# Covering the helix and strand face of a response regulator

## The surface under the binder

The binder covers one continuous face of the target, a putative two-component signal transduction response regulator from Rhodospirillales. Helices, a strand and the loops beside them all contribute to this face, and most of it is greasy, with polar backbone exposed at the loops. Proteins of this family typically switch state when a conserved aspartate is phosphorylated.

Both the structures and the binding outcomes described here came from a structure prediction model; none were measured. Whether any of these designs truly binds is unknown.

Target sequence: MTTSDHSVRILLVEDNPGDARLTKEAFRAGKVPCEVDHVVNGEEAMAFLRREGSYGDRKKPHMVLLDLNMPRMDGREVLAAMSNDAELKDIPVIALTTSSAPEDIEACYRNGANAYVVKPPEFNSFIEKVRALEAFWFGTASLPEFVAI

Starting binder, 80 residues: SFFMALHSYLRAAIDELMVQVGADDPDLQEISRLLDNAKTDEELIEIEKKIDKYIKERPFLKGHRRAFRKAVKRIRKRFQ

In silico complex, binder last:
């Protein structure tokens, strides 16, 4: 979309409404203008990504934030479906996790996530991680001296 | 300027890698120190190569490598 080329489109897949609100606030507090679309399970995530049903007019997100703590293996099913779809496999998937244990982080990467963010016990630490993620993945869009991506 | 744009992006890359690998990683700390002390475009280009090598050696960061190379290419193209 030419009129919204500076807005980063994020699909947030999160079943917990409190966690979804905190995540949206973290991106709102960031330096990059973001449009966050929120779905609550893997079925809706795939419908969104495939532009099915009420999502027919939605644009492909630049990034997916995927809660791996949703019931059962729902997040892993989304990762698998995306990796097997030529139109979706290049969209970065960032795992949201409640654990900083090395084995849990390693499991995120084994399941196909491109990066992870630990859901915070502390909001300011979460904002810092979100800012690093934004700067790296979208960093040429918002730099004061850089006028375009 | 090219220097400021590349410096800022290389900082962003190091910071993101520290989130994913660990802030205490000695190779990332050294690259971060080199970036803090860099004064010339040539020094930034060498740091860029060190970051690319670091990512390349860690296959789970394949997505990061693609994004990194794309962003650096955009910066170079912008300031040609």

At the center of the target's face sat Phe136 and Trp137, at the end of a helix that also offered Lys129, Ala132, Leu133 and Ala135. Beside them ran the strand Ala115, Tyr116 and Val117. Tyr109 marked one edge, next to the loop of Gly112, Ala113 and Asn114, and another loop, Thr140 to Leu143, lay beyond Trp137. The binder met this face with its helix 1 and helix 4, plus the loop just before helix 4. In every step below, new mutations were made in the best design so far, called the parent.

## The greasy center around Phe136

Step 1 combined Glu16Lys, on binder helix 1, with Ala67Pro, on helix 4. The pair was predicted to be severely damaging, and the parent stayed as it was. Before the change, both binder residues rested against target Phe136, and Ala67 also touched Trp137. Afterward the model gave no reliable placement for either, so there were no new contacts to compare. Proline commonly disrupts helices, which may have contributed, but the two mutations were not separated.

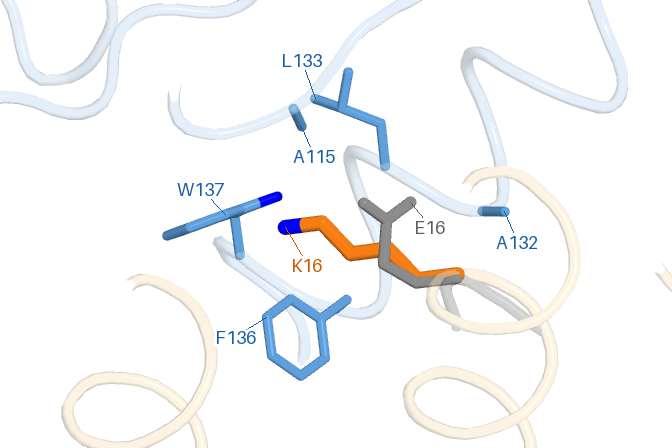
Glu16Lys laid onto the earlier design's pose, with the old side chain gray, the new one orange and target residues blue, including Phe136 and Trp137. Dashes in these pictures mark polar contacts in a single prediction; only those that persist from model to model count as bonds in the text.

Step 2 joined Glu16Phe to His64Ile, which sits near the start of helix 4. This pair was predicted to be advantageous and became the new parent. Glu16 had touched only target Phe136; Phe16 spread over Ala115, Ala132, Leu133, Phe136 and Trp137. Ile64 kept His64's contacts with Ala115 and Phe136, but gave up the one with Trp137 and a side-chain hydrogen bond to the backbone of Asn114. Binder Arg66 also gained a salt bridge with target Asp90. The likely reason is that greasy side chains suit this greasy surface better than a charged one, though the pair was tested only together.

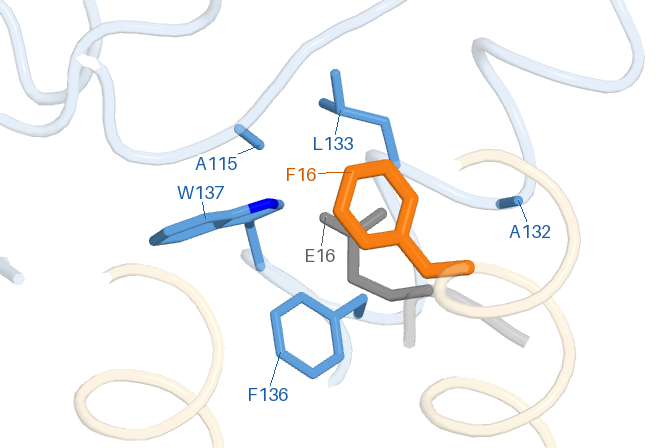
Glu16Phe beside target residues Ala115, Ala132, Leu133, Phe136 and Trp137.

Step 3 tried Ile64Phe + Phe68Ser, both on helix 4. It was expected to hurt, and the parent was kept. Phe64 still lay against target Phe136 but lost Ala115, while its backbone formed a hydrogen bond with the backbone of Asn114. Ser68 made only slight contact with Phe136, where Phe68 had rested firmly. The whole pose moved, and Tyr9 and Arg66 lost their polar contacts with the target. Small, polar serine probably left part of Phe136 poorly covered, but Phe64 may share the blame.

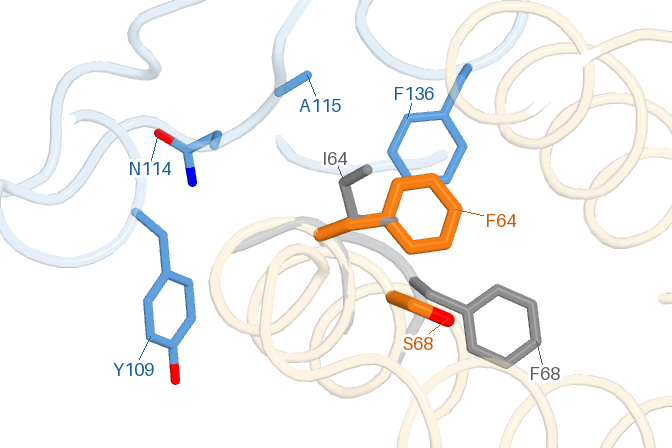
Ile64Phe and Phe68Ser near target residues Tyr109, Asn114, Ala115 and Phe136.

## The Tyr109 edge and the Asn114 loop

Step 4 paired Phe60Lys, in the loop before helix 4, with Gly63His at the helix's start. The result was predicted to be harmful, so neither mutation was carried forward. Phe60 had rested against target Tyr109, whereas Lys60 only grazed it. His63 did gain contact with Tyr109 and Asn114, which Gly63 had hardly reached, but Ile64 lost its hold on Ala115. Replacing a greasy ring with a charged chain beside Tyr109 is a plausible cost.

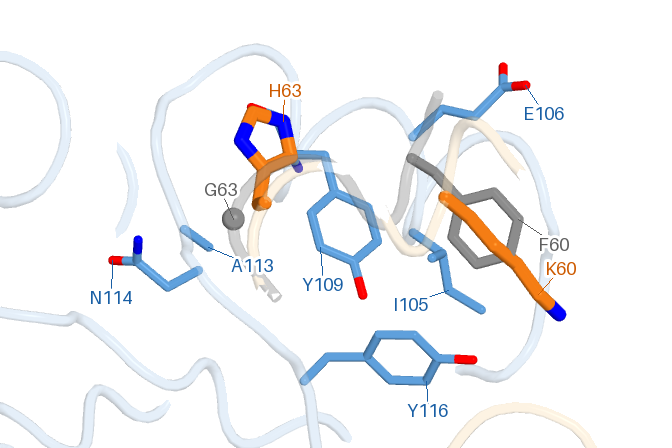
Gly63His and Phe60Lys near target residues Glu106, Tyr109 and Asn114.

## The far end of helix 4

Step 5 changed Arg74Tyr + Arg78Gly, toward the end of binder helix 4. The pair was predicted to be harmless, about level with the parent, which was retained. Tyr74 rested on target Phe146 just as Arg74 had. Gly78, with no side chain to offer, lost Arg78's contact with Leu143, and the salt bridge from Arg66 to Asp90 disappeared as well. Those lost contacts apparently contributed little to predicted binding.

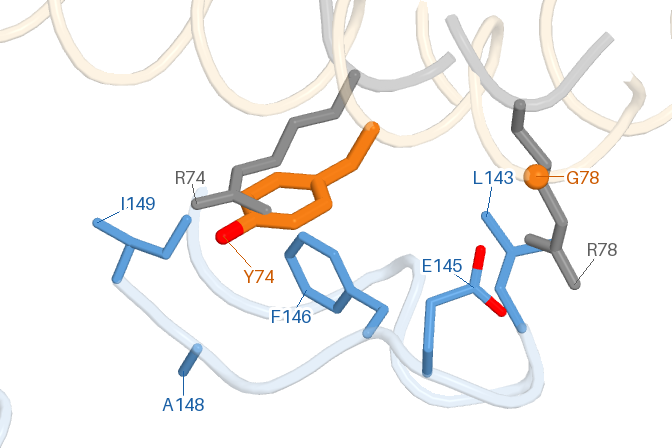
Arg74Tyr and Arg78Gly near target residues Leu143, Glu145 and Phe146.

## Helix 1 from Phe136 to Tyr116

Step 6 introduced Tyr9Gln + Gln20Val, near opposite ends of the stretch of helix 1 that faces the target. Together they were expected to help, and the design carrying both became the parent. The contacts at the mutated positions pointed the other way. Tyr9 had rested on target Phe136 and hydrogen-bonded to its backbone; Gln9 made only light contact there and with Ala141 and Ser142. Gln20 had hydrogen-bonded to Tyr109 and to the backbone of Tyr116, while Val20 merely brushed both. Elsewhere, Ala12 gained Phe136 and Phe16 gained Val117. Perhaps the improved fit of these greasy neighbors outweighed the lost polar contacts, but neither mutation was isolated.

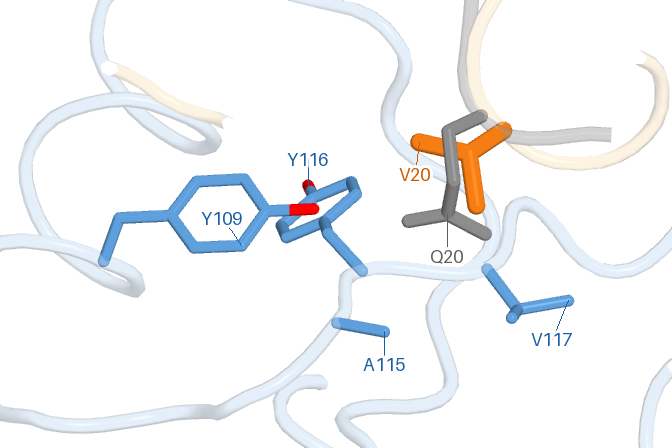
Gln20Val near target residues Tyr109, Ala115, Tyr116 and Val117.

## Helix 4 between Trp137 and Leu143

Step 7 tested Ala67Lys + Arg74Tyr on helix 4. The change was predicted to be tolerated, with no real gain or loss, so the parent stood. Lys67 kept Ala67's contacts with target Phe136 and Trp137 and added a side-chain hydrogen bond to the backbone of Trp137. Tyr74 settled against Leu143, where Arg74 had only skimmed Ala141 and Val147. These extra contacts brought no predicted advantage, and the contacts do not say why.

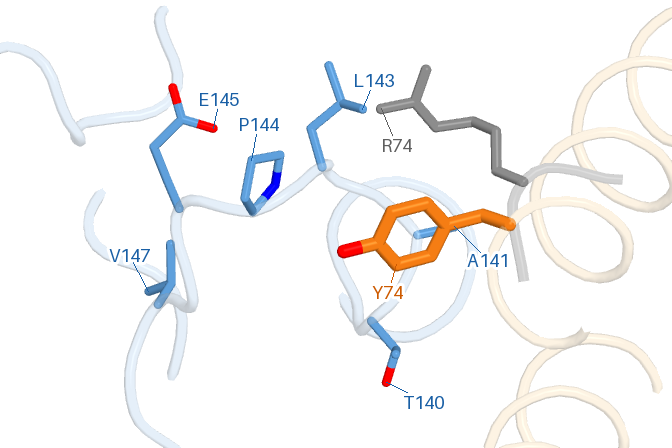
Arg74Tyr near target residues Ala141, Leu143 and Val147.

## Helix 1 against Ala135

Step 8 put Ala12Leu on helix 1 together with Arg78Asp on helix 4. It was predicted to be very damaging, and the parent was kept. Ala12 had nestled against target Ala135 and Phe136; Leu12 held on to Ala135 only. The pose shifted, and Phe16 lost Val117. Neither Arg78 nor Asp78 had a steady contact with the target. The larger leucine probably did not fit where alanine had, although the change of charge at position 78 cannot be ruled out.

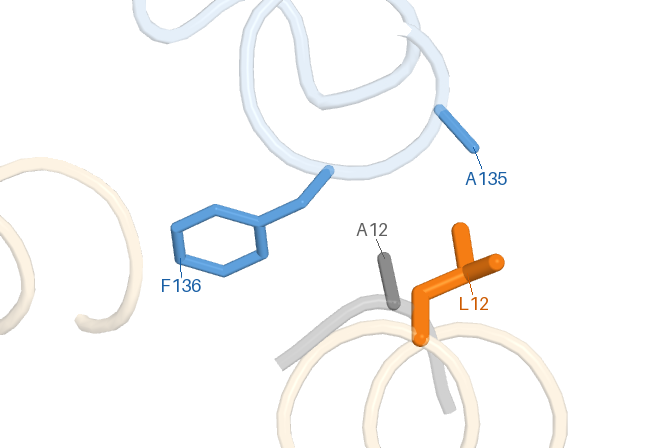
Ala12Leu near target residues Ala135 and Phe136.

## Helix 4 from the Gly112 loop to Phe146

Step 9 made Gly63Thr + Phe68Tyr. The pair was expected to hurt badly and was not carried forward. Nothing in the contacts accounted for this: Thr63 gained a side-chain hydrogen bond to the backbone of target Asn114 and rested against that residue, while Tyr68 still covered Phe136 as Phe68 had. The polar hydroxyl that tyrosine adds near a greasy surface is one possible cost, but this remains a guess.

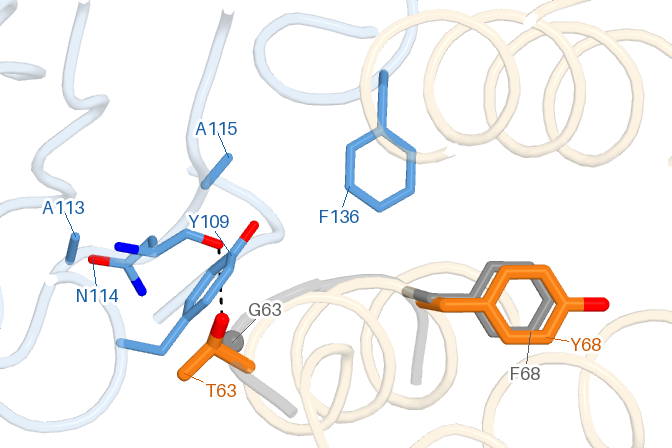
Gly63Thr and Phe68Tyr near target residues Tyr109, Asn114, Ala115 and Phe136.

Step 10 combined Gly63Arg with Ile75Asn, farther along helix 4. The outcome was predicted to be damaging, and the parent remained in place. Arg63 rested on target Gly112 and Asn114 and formed a side-chain hydrogen bond to the backbone of Gly112. Asn75, however, lost Ile75's contact with Ala141, and Ala12 lost Phe136. Swapping a greasy side chain for a polar one at position 75 may have cancelled any benefit from Arg63.

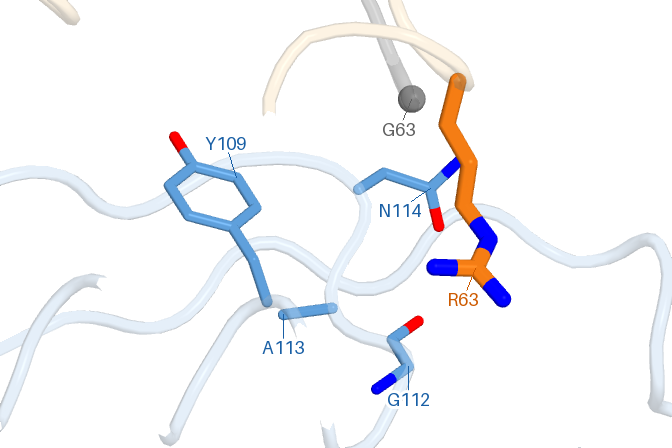
Gly63Arg near target residues Tyr109, Gly112, Ala113 and Asn114.

Step 11 brought in Ala67Met + Lys70Tyr. This was predicted to be harmful, leaving the parent unchanged. Met67 kept target Phe136 and Trp137 and added Phe146, and Tyr70 lightly touched Ala141, Glu145 and Phe146, where Lys70 had no steady contact. The one visible loss was between Phe16 and Val117. The contacts do not show which mutation was responsible, or whether that loss explains the result.

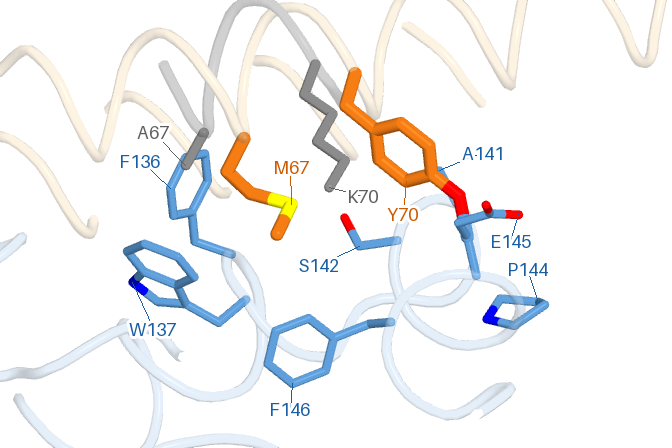
Ala67Met and Lys70Tyr near target residues Phe136, Trp137, Ala141 and Phe146.

## Helix 1 over Ala132 and Lys129

Step 12 tried Asp15Val, on helix 1, with Arg78Asn on helix 4. The combination was predicted to be strongly harmful, and the parent was retained. Val15 rested more firmly on target Ala132 than Asp15 had, and position 78 lacked a steady target contact before and after. The contacts therefore leave this result unexplained.

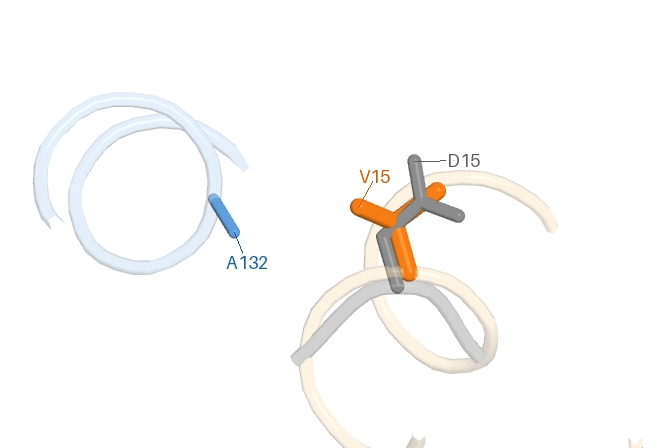
Asp15Val near target residue Ala132.

Step 13 tested Val19His + Arg74Lys. It was expected to hurt severely, so the parent was kept. Val19 had rested on target Val117 and Lys129; His19 kept Lys129 and reached Glu128 and Ala132, but lost Val117. Phe16 lost Val117 too. Lys74 made only faint contacts, as Arg74 had. Replacing greasy valine with more polar histidine probably weakened the cover over Val117, though Arg74Lys was never tested apart from it.

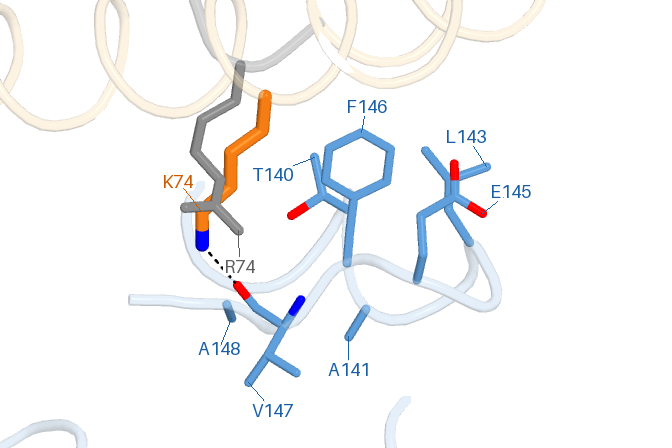
Arg74Lys near target residues Ala141, Phe146, Val147 and Ala148.

## The Tyr109 edge, Phe16 and the Gly112 loop

Step 14 paired Phe60Leu with Arg66Glu. It was predicted to be tolerated, neither better nor worse than the parent, which stayed. Leu60 rested against target Tyr109 as Phe60 had. Arg66 had only brushed Asn114, and Glu66 had no steady contact. A greasy side chain at position 60 seemed to be enough, with or without a ring.

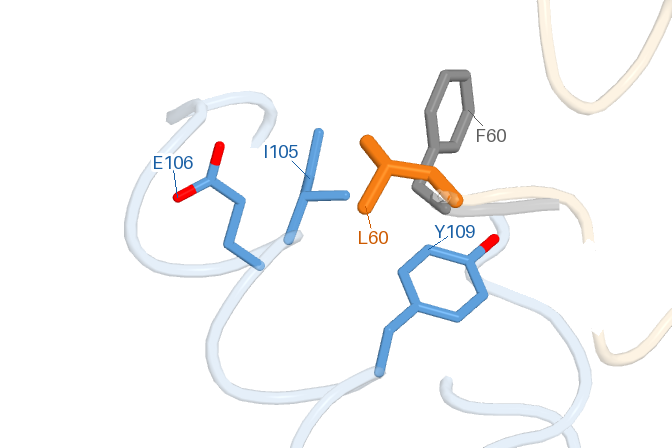
Phe60Leu near target residues Ile105, Glu106 and Tyr109.

Step 15 made Phe16Met + Gly63His. The pair was predicted to be severely harmful and was dropped. Met16 kept target Leu133, Phe136 and Trp137 but lost Ala115, Val117 and Ala132. His63 gained hydrogen bonds to Asn114 and to the backbone of Lys89, and Ile64 gained Trp137, yet the pose shifted. Methionine, without an aromatic ring, was probably a poorer cover for this broad patch, though His63 may also have played a part.

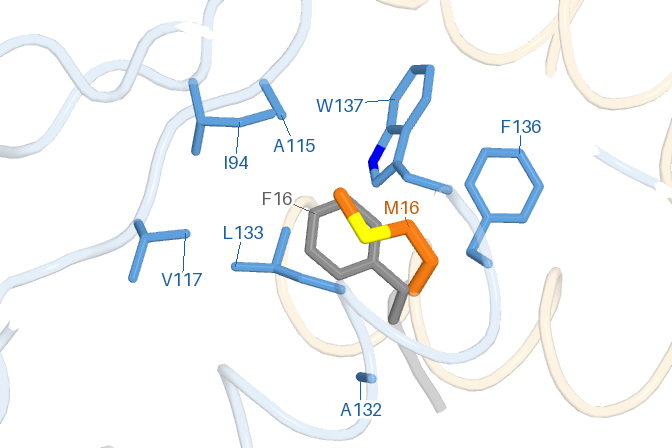
Phe16Met near target residues Ala115, Val117, Ala132, Phe136 and Trp137.

Step 16 combined Phe60Leu with Gly63Lys. The pair was expected to help, and it replaced the parent. Leu60 rested on target Tyr109 and Glu106, and its neighbor Leu61 gained Tyr109. Lys63 lay against Asn114 and formed a side-chain hydrogen bond to the backbone of Gly112, where Gly63 had offered little. Phe16 lost Ala132. Because Leu60 had been merely harmless beside Glu66, Lys63 is a likely source of the gain, but it was not tested alone.

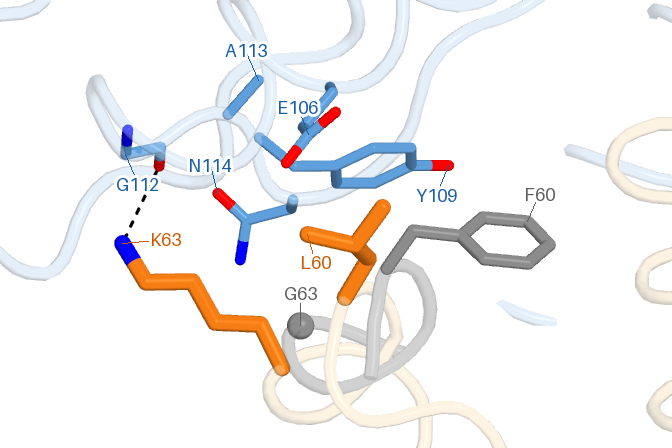
Gly63Lys and Phe60Leu near target residues Glu106, Tyr109, Gly112 and Asn114.

## The complete interface

The design from step 16 was the best overall, and its predicted binding was far better than the starting design's. It carried Tyr9Gln, Glu16Phe, Gln20Val, Phe60Leu, Gly63Lys and His64Ile, and the model placed its interface with confidence.

Final binder: SFFMALHSQLRAAIDFLMVVVGADDPDLQEISRLLDNAKTDEELIEIEKKIDKYIKERPLLKKIRRAFRKAVKRIRKRFQ

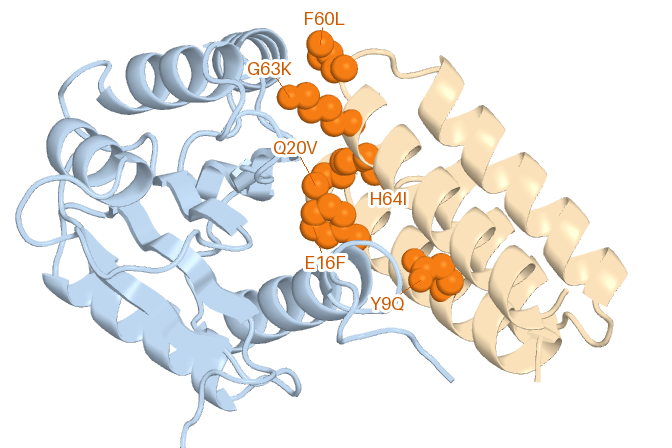
The whole final complex, with the target in pale blue, the binder in pale orange and the side chains that differ from the start as orange spheres.

## What this target wants from a binder

The predictions favor a greasy core over target Phe136, Trp137 and the neighboring strand. Binder position 16 anchors it and appears to want phenylalanine: lysine and methionine there both belonged to strongly damaging pairs. Isoleucine suits position 64, and phenylalanine is the safe choice at 68, since serine and tyrosine appeared only in losing pairs.

Close packing calls for restraint. Position 12 is best left as alanine. At 67, alanine is also safe and lysine was tolerated, while proline and methionine came with losses. Valine at 19, aspartate at 15 and isoleucine at 75 are best kept, though each was challenged only once and alongside another mutation.

At the Tyr109 edge, position 60 wants a greasy side chain, either phenylalanine or leucine, rather than lysine. Beside it, lysine at 63 can reach the backbone of Gly112. Arginine made a similar contact in a losing pair, so the contact alone does not guarantee a gain. Glutamine at 9 and valine at 20 are favored as a pair, for reasons the contacts do not settle.

The end of helix 4 is more forgiving, but not free: tyrosine at 74 was tolerated twice, and glycine at 78 once, while asparagine and aspartate at 78 appeared only in strongly damaging pairs. Above all, the predictions advise against trading greasy cover for extra polar contacts, because several designs that gained hydrogen bonds still fared worse.